Student: How can a binder cover an exposed strand surface where greasy side chains sit among charged ones? That is the problem on this DUF3592 domain-containing protein from Thermomonas.

Target: MLSWIRKWLYALAMLGGLIIAAWWAMQQTSSYTRLEALIQRHPVVADEVGQVSSIRLPFFGYGVDVTDGRMDPNFRVRVVGSKGEGVVRADFVDGAIADAILITPGGHAIPLVIPR

Starting nanobody: DVQLVESGGGLVQPGGSLRLSCAASGRTFSNDPVGWFRQAPGKAREFVVAIVLGFPIKDAVSLEGRFTISRDNAKNTVYLQINSLRPEDTAVYYCASSRSPRYFPYGDSGSYDYWGQGTLVTVSS

Tutor: Every structure and binding effect here is a computed judgment, not a measurement. Numbering runs sequentially along each chain, without an antibody scheme. In the binder's CDR2, F55 lies across target R89, A90, D91, D99, A100 and I101. In CDR3, F104 and Y106 hydrogen-bond, backbone to backbone, with target A109 and G107 respectively. Each round is compared with the reference, the best design so far.

Student: Would L53R+P56D+Y103R be worth adopting?

Tutor: No, predicted binding declines sharply. In the reference, L53 touches target D99 and P111, P56's backbone bonds to target R89, and Y103 rests on target E48, H108 and I110. The variant has no reliable pose, so its contacts cannot assign blame.

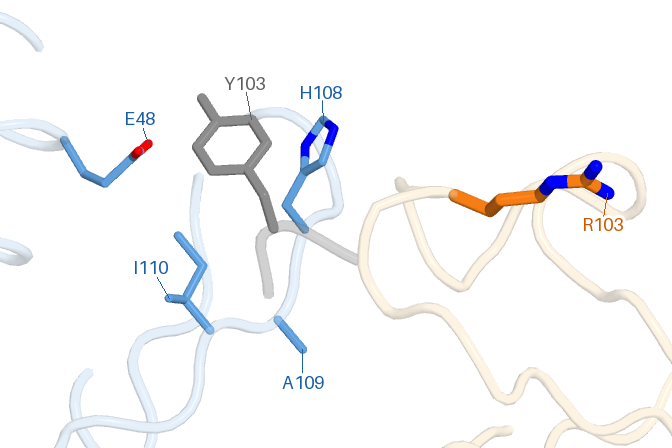
Y103R is overlaid on the earlier pose near target E48, H108 and I110, with the old side chain gray, the new orange and the target blue. In every panel, a dashed line is a polar contact in that particular model; the text goes by what most predictions agree on, which may be fewer bonds.

Student: Is Y103R alone a gain-of-binding swap?

Tutor: No, a large loss is predicted, with no dependable placement. This design may rely on the tyrosine ring lying against target H108 and I110.

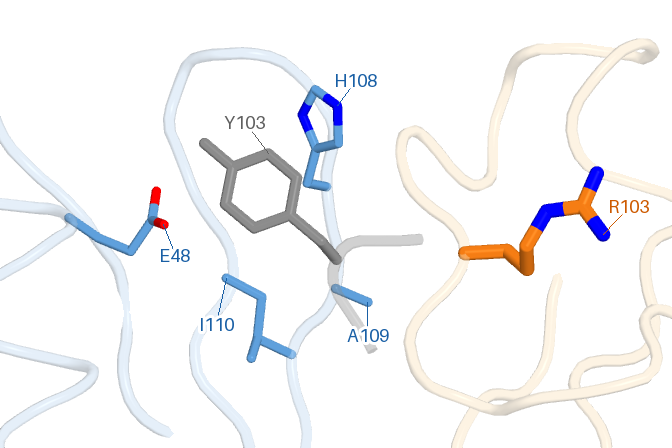
Y103R is superimposed on the earlier pose beside target E48, H108, A109 and I110.

Student: Would you keep or drop P56E+F104S+G107S?

Tutor: Drop it; modelled binding suffers badly, and the pose is uncertain. Binder P56 and F104 make backbone bonds to target R89 and A109, while binder G107 grazes target G107. Replacing proline, an aromatic and glycine together might reshape the loops presenting those bonds.

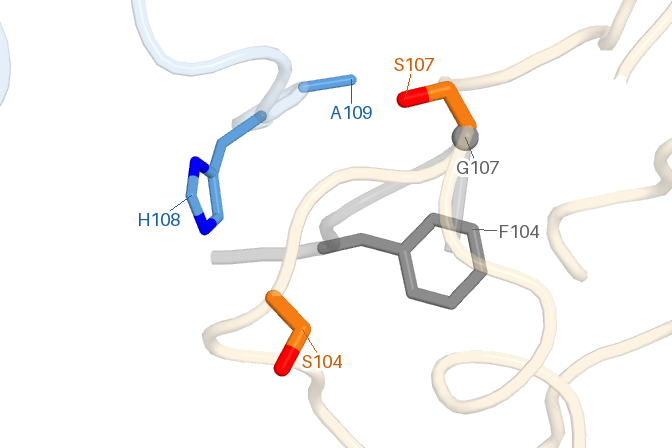
F104S+G107S is overlaid on the earlier pose near target H108 and A109.

Student: Does I57T+Y106E help, hurt or do nothing?

Tutor: It is predicted to hurt greatly, leaving no clear pose. Binder Y106 covers target I103, G107, H108 and A109, and I57 skims the same area. Polar replacements probably suit this largely nonpolar patch poorly.

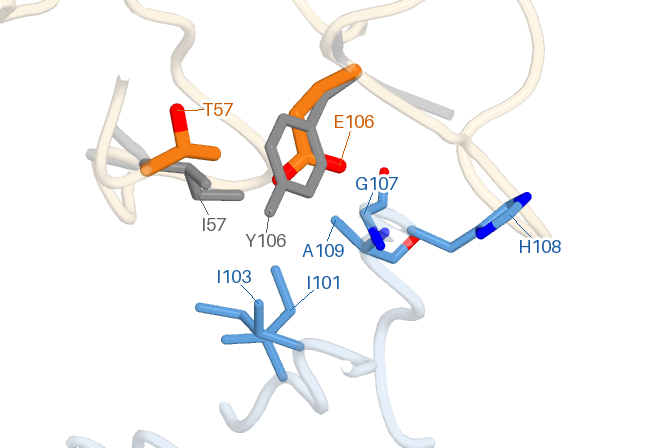
I57T+Y106E is set on the earlier pose by target I101, I103, H108 and A109.

Student: Would F104W bind more weakly or more strongly?

Tutor: Far more weakly, by prediction, with no settled placement. Binder F104 bonds to target A109 through its backbone, and the bulkier indole may disturb that alignment.

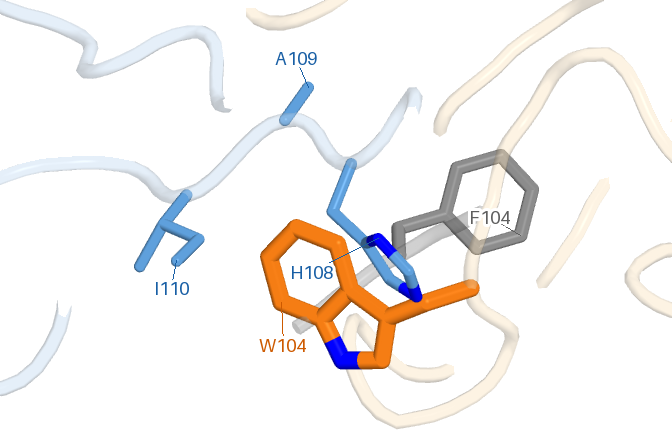
F104W is overlaid on the earlier pose beside target H108, A109 and I110.

Student: Would V52I+K58N be worth keeping?

Tutor: Yes, computed binding improves, making this the reference. Binder V52 touches target I101 and A109; I52 retains A109, and binder I57 now settles against target I103. Position 58 makes no steady contact either way. The hydrophobic fit may be better, but neither swap is tested alone.

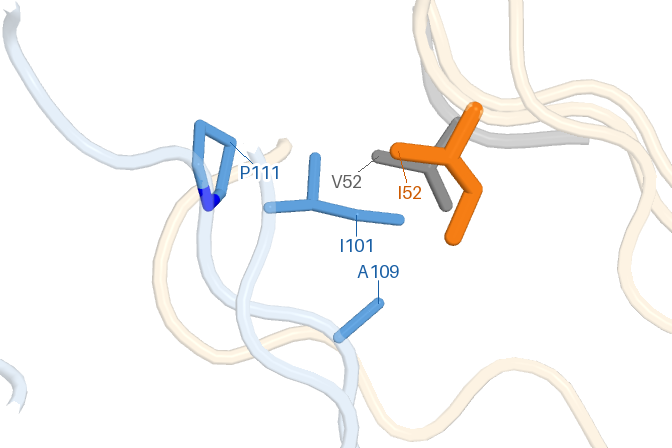
V52I is shown with target I101, A109 and P111.

Student: Does P56Y+G107N count as a gain?

Tutor: No, it loses predicted binding. Binder Y56 keeps the backbone bond to target R89, N107 brushes target G106 as well as G107, and binder Y103 even gains a hydrogen bond to target H108. These contacts don't explain the loss.

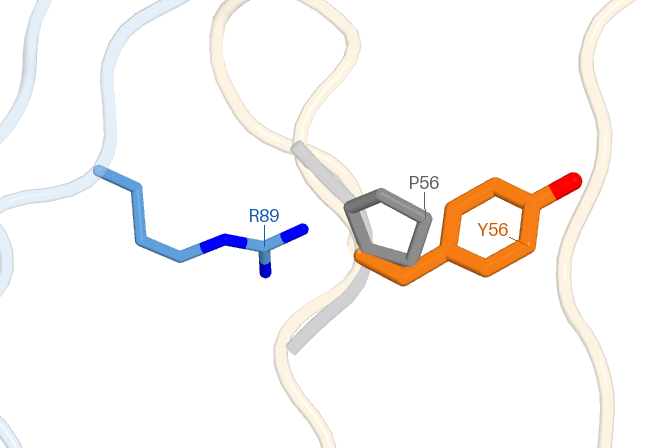
P56Y appears beside target R89.

Student: Keep or drop F55Y+P101S?

Tutor: Drop it; expected binding falls steeply, and no trustworthy pose emerges. Binder F55's broad footprint, including target A90 and I101, may leave no room for a hydroxyl. Binder P101 only grazes target P111, though serine could loosen the loop.

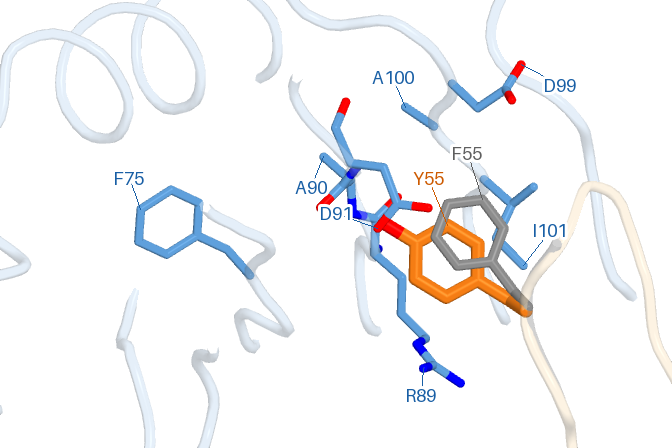
F55Y is laid on the earlier pose among target R89, A90, D91, D99, A100 and I101.

Student: How do you rate I57V+Y106L?

Tutor: It hurts severely in the prediction, with placement unresolved. Binder I57 and Y106 both lean on target I103. The replacements are greasy but smaller, suggesting that reach and shape matter too.

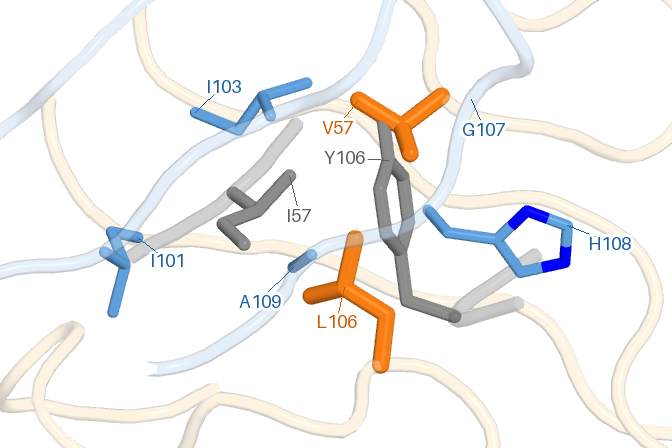
I57V+Y106L is shown near target I101, I103, G107, H108 and A109.

Student: Would Y103R weaken or strengthen the current reference?

Tutor: Strengthen it, the prediction says, so it carries forward. Like the tyrosine, R103 lies against target H108 and I110, but it adds a salt bridge to target E48 and a hydrogen bond to H108. The same swap fares very badly on the starting design. Only V52I+K58N differs, so that pair may seat the binder in a way that lets arginine use these partners.

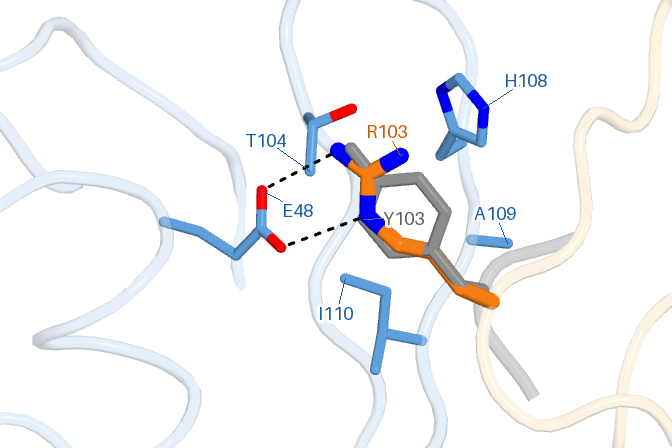
Y103R appears with target E48, H108 and I110.

Student: Is L53R+P56D+P105K worth adopting?

Tutor: Yes, modelled binding improves, and this becomes the reference. R53 keeps leucine's contact with target P111 and adds a salt bridge to target D99. D56 retains the backbone bond to target R89 and also pairs with its charge. K105, like the proline, rests on target H108. Charge matching plausibly helps, though no swap is isolated.

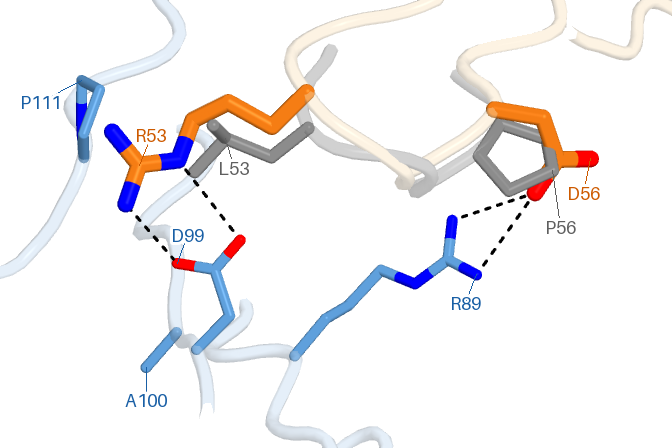
L53R+P56D is shown with target R89, D99, A100 and P111.

Student: Should R103E be considered a gain?

Tutor: No, computed binding drops. Glutamate still hydrogen-bonds to target H108 and touches I110, but puts a negative charge near target E48, probably turning attraction into repulsion. Binder I52 also loses a contact with target I101 that this reference has.

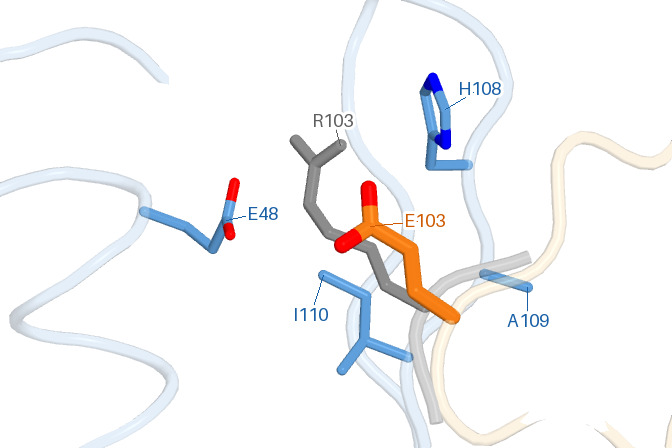
R103E appears beside target E48, H108 and I110.

Student: Would you keep P101V?

Tutor: Either way; predicted binding hardly shifts, so the reference stands. Proline and valine both merely graze target P111, leaving little to gain or lose.

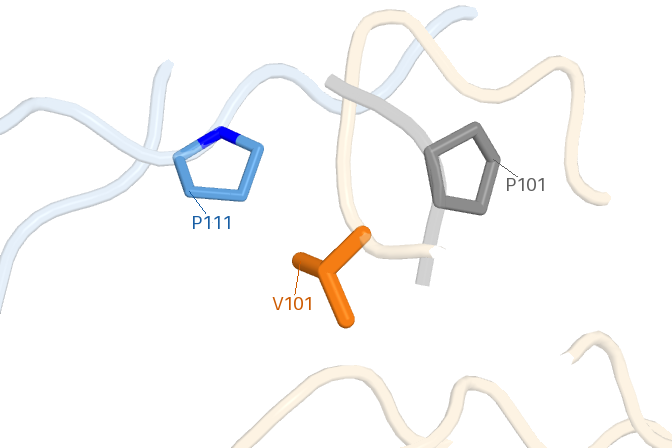
P101V is shown near target P111.

Student: Is P101L+K105Y helpful, harmful or neutral?

Tutor: Very harmful, by prediction, with no credible pose. Binder K105 lies on target H108, between the residues making CDR3's backbone bonds. A ring there, or leucine at 101, might distort the loop.

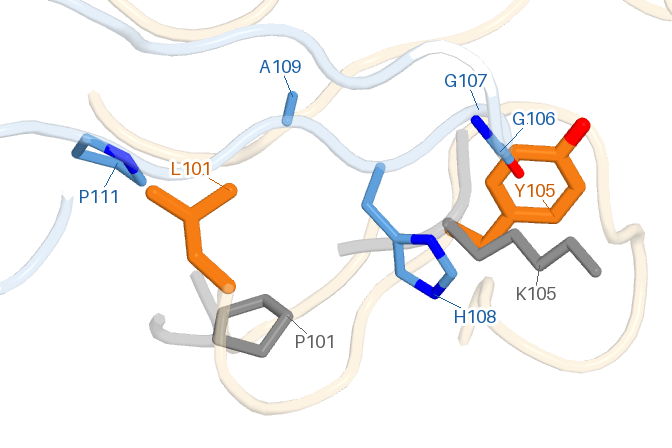
P101L+K105Y is overlaid on the earlier pose near target G107, H108 and P111.

Student: Would S100N+R102Y bind more weakly or more strongly?

Tutor: Probably neither; the predictions are roughly equal, and the reference stays. Binder position 100 still has no steady contact. Y102 rests on target P111, which arginine only brushes, but this brings no evident benefit.

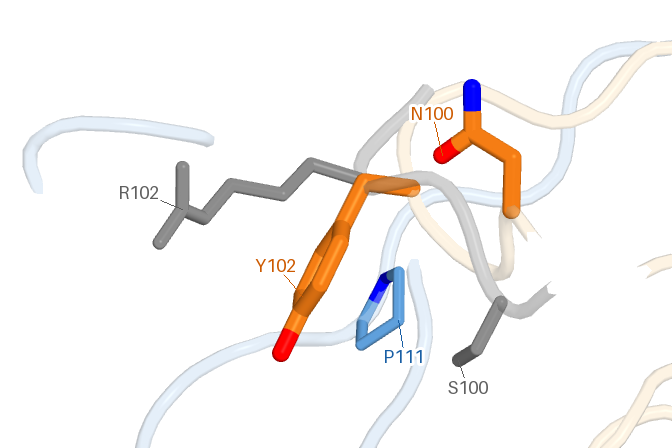
S100N+R102Y appears with target P111.

Student: Would R53Y+F104I be worth taking?

Tutor: No, expected binding declines heavily. Y53 still touches target P111 but gives up the salt bridge to target D99. I104 preserves the backbone bond to target A109, while binder R103 loses its hydrogen bond to target H108. Either swap could be responsible.

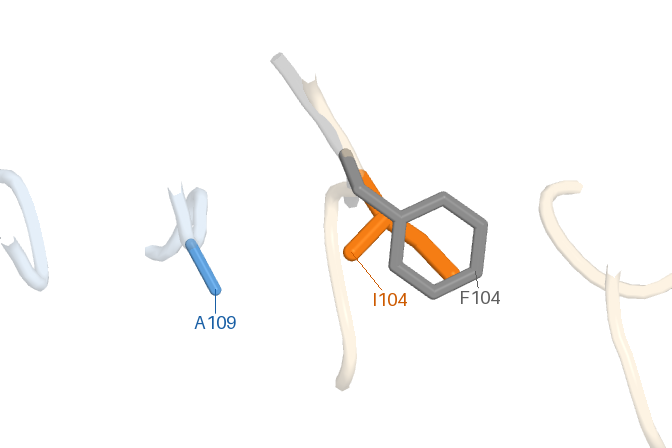
F104I is shown beside target A109.

Student: Is F55Y+R103K+G107L a gain-of-binding variant?

Tutor: No, it shows a large predicted loss and no reliable pose. The hydroxyl may crowd binder F55's site, lysine may not reproduce arginine's bonds to target E48 and H108, and leucine may strain the loop at binder G107. Their effects can't be separated.

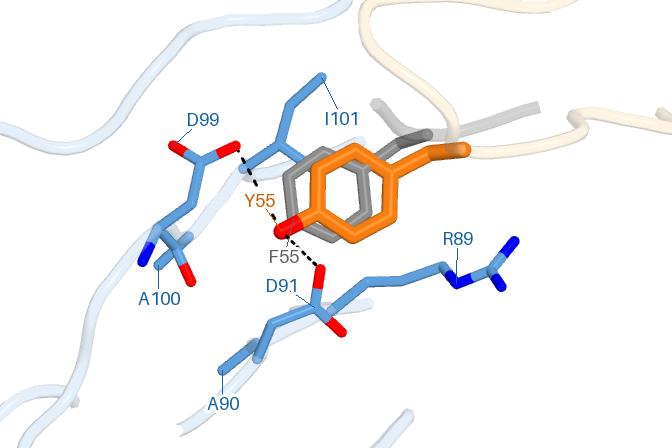
F55Y appears among target R89, A90, D91, D99, A100 and I101.

Student: Which design comes out best overall?

Tutor: The one carrying V52I+L53R+P56D+K58N+Y103R+P105K. Its predicted binding is far better than the start's, and its interface is confidently modelled.

Final sequence: DVQLVESGGGLVQPGGSLRLSCAASGRTFSNDPVGWFRQAPGKAREFVVAIIRGFDINDAVSLEGRFTISRDNAKNTVYLQINSLRPEDTAVYYCASSRSPRRFKYGDSGSYDYWGQGTLVTVSS

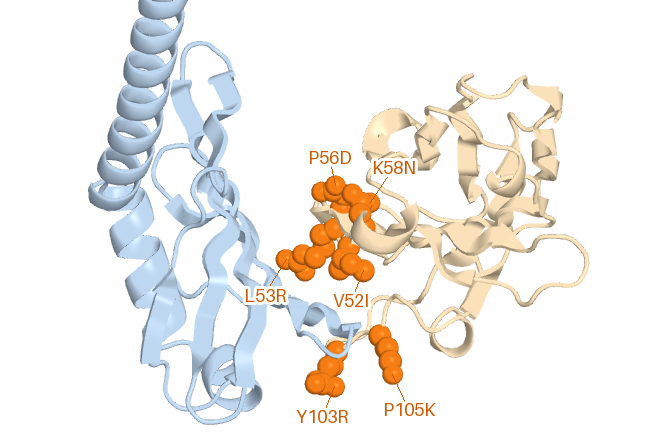
The whole final complex shows the target in pale blue and the binder in pale orange, with side chains changed from the start as orange spheres.

Student: So what does this target want from a binder?

Tutor: The predictions favor a nonpolar center ringed by matched charges. Binder I52 and I57 cover target I101 and I103, F55 spreads over the patch around target A90 and A100, and F104 and Y106 hold the backbone bonds to target A109 and G107. Around them, binder R53, D56 and R103 pair with target D99, R89 and E48, while K105 rests on target H108. Those charged swaps improve predictions only in designs already carrying V52I+K58N.

The predictions disfavor an acid facing target E48 and tryptophan at binder 104. Every variant replacing binder F55, F104 or Y106 fares far worse, so those rings look best left alone, although most of that evidence comes from combined swaps.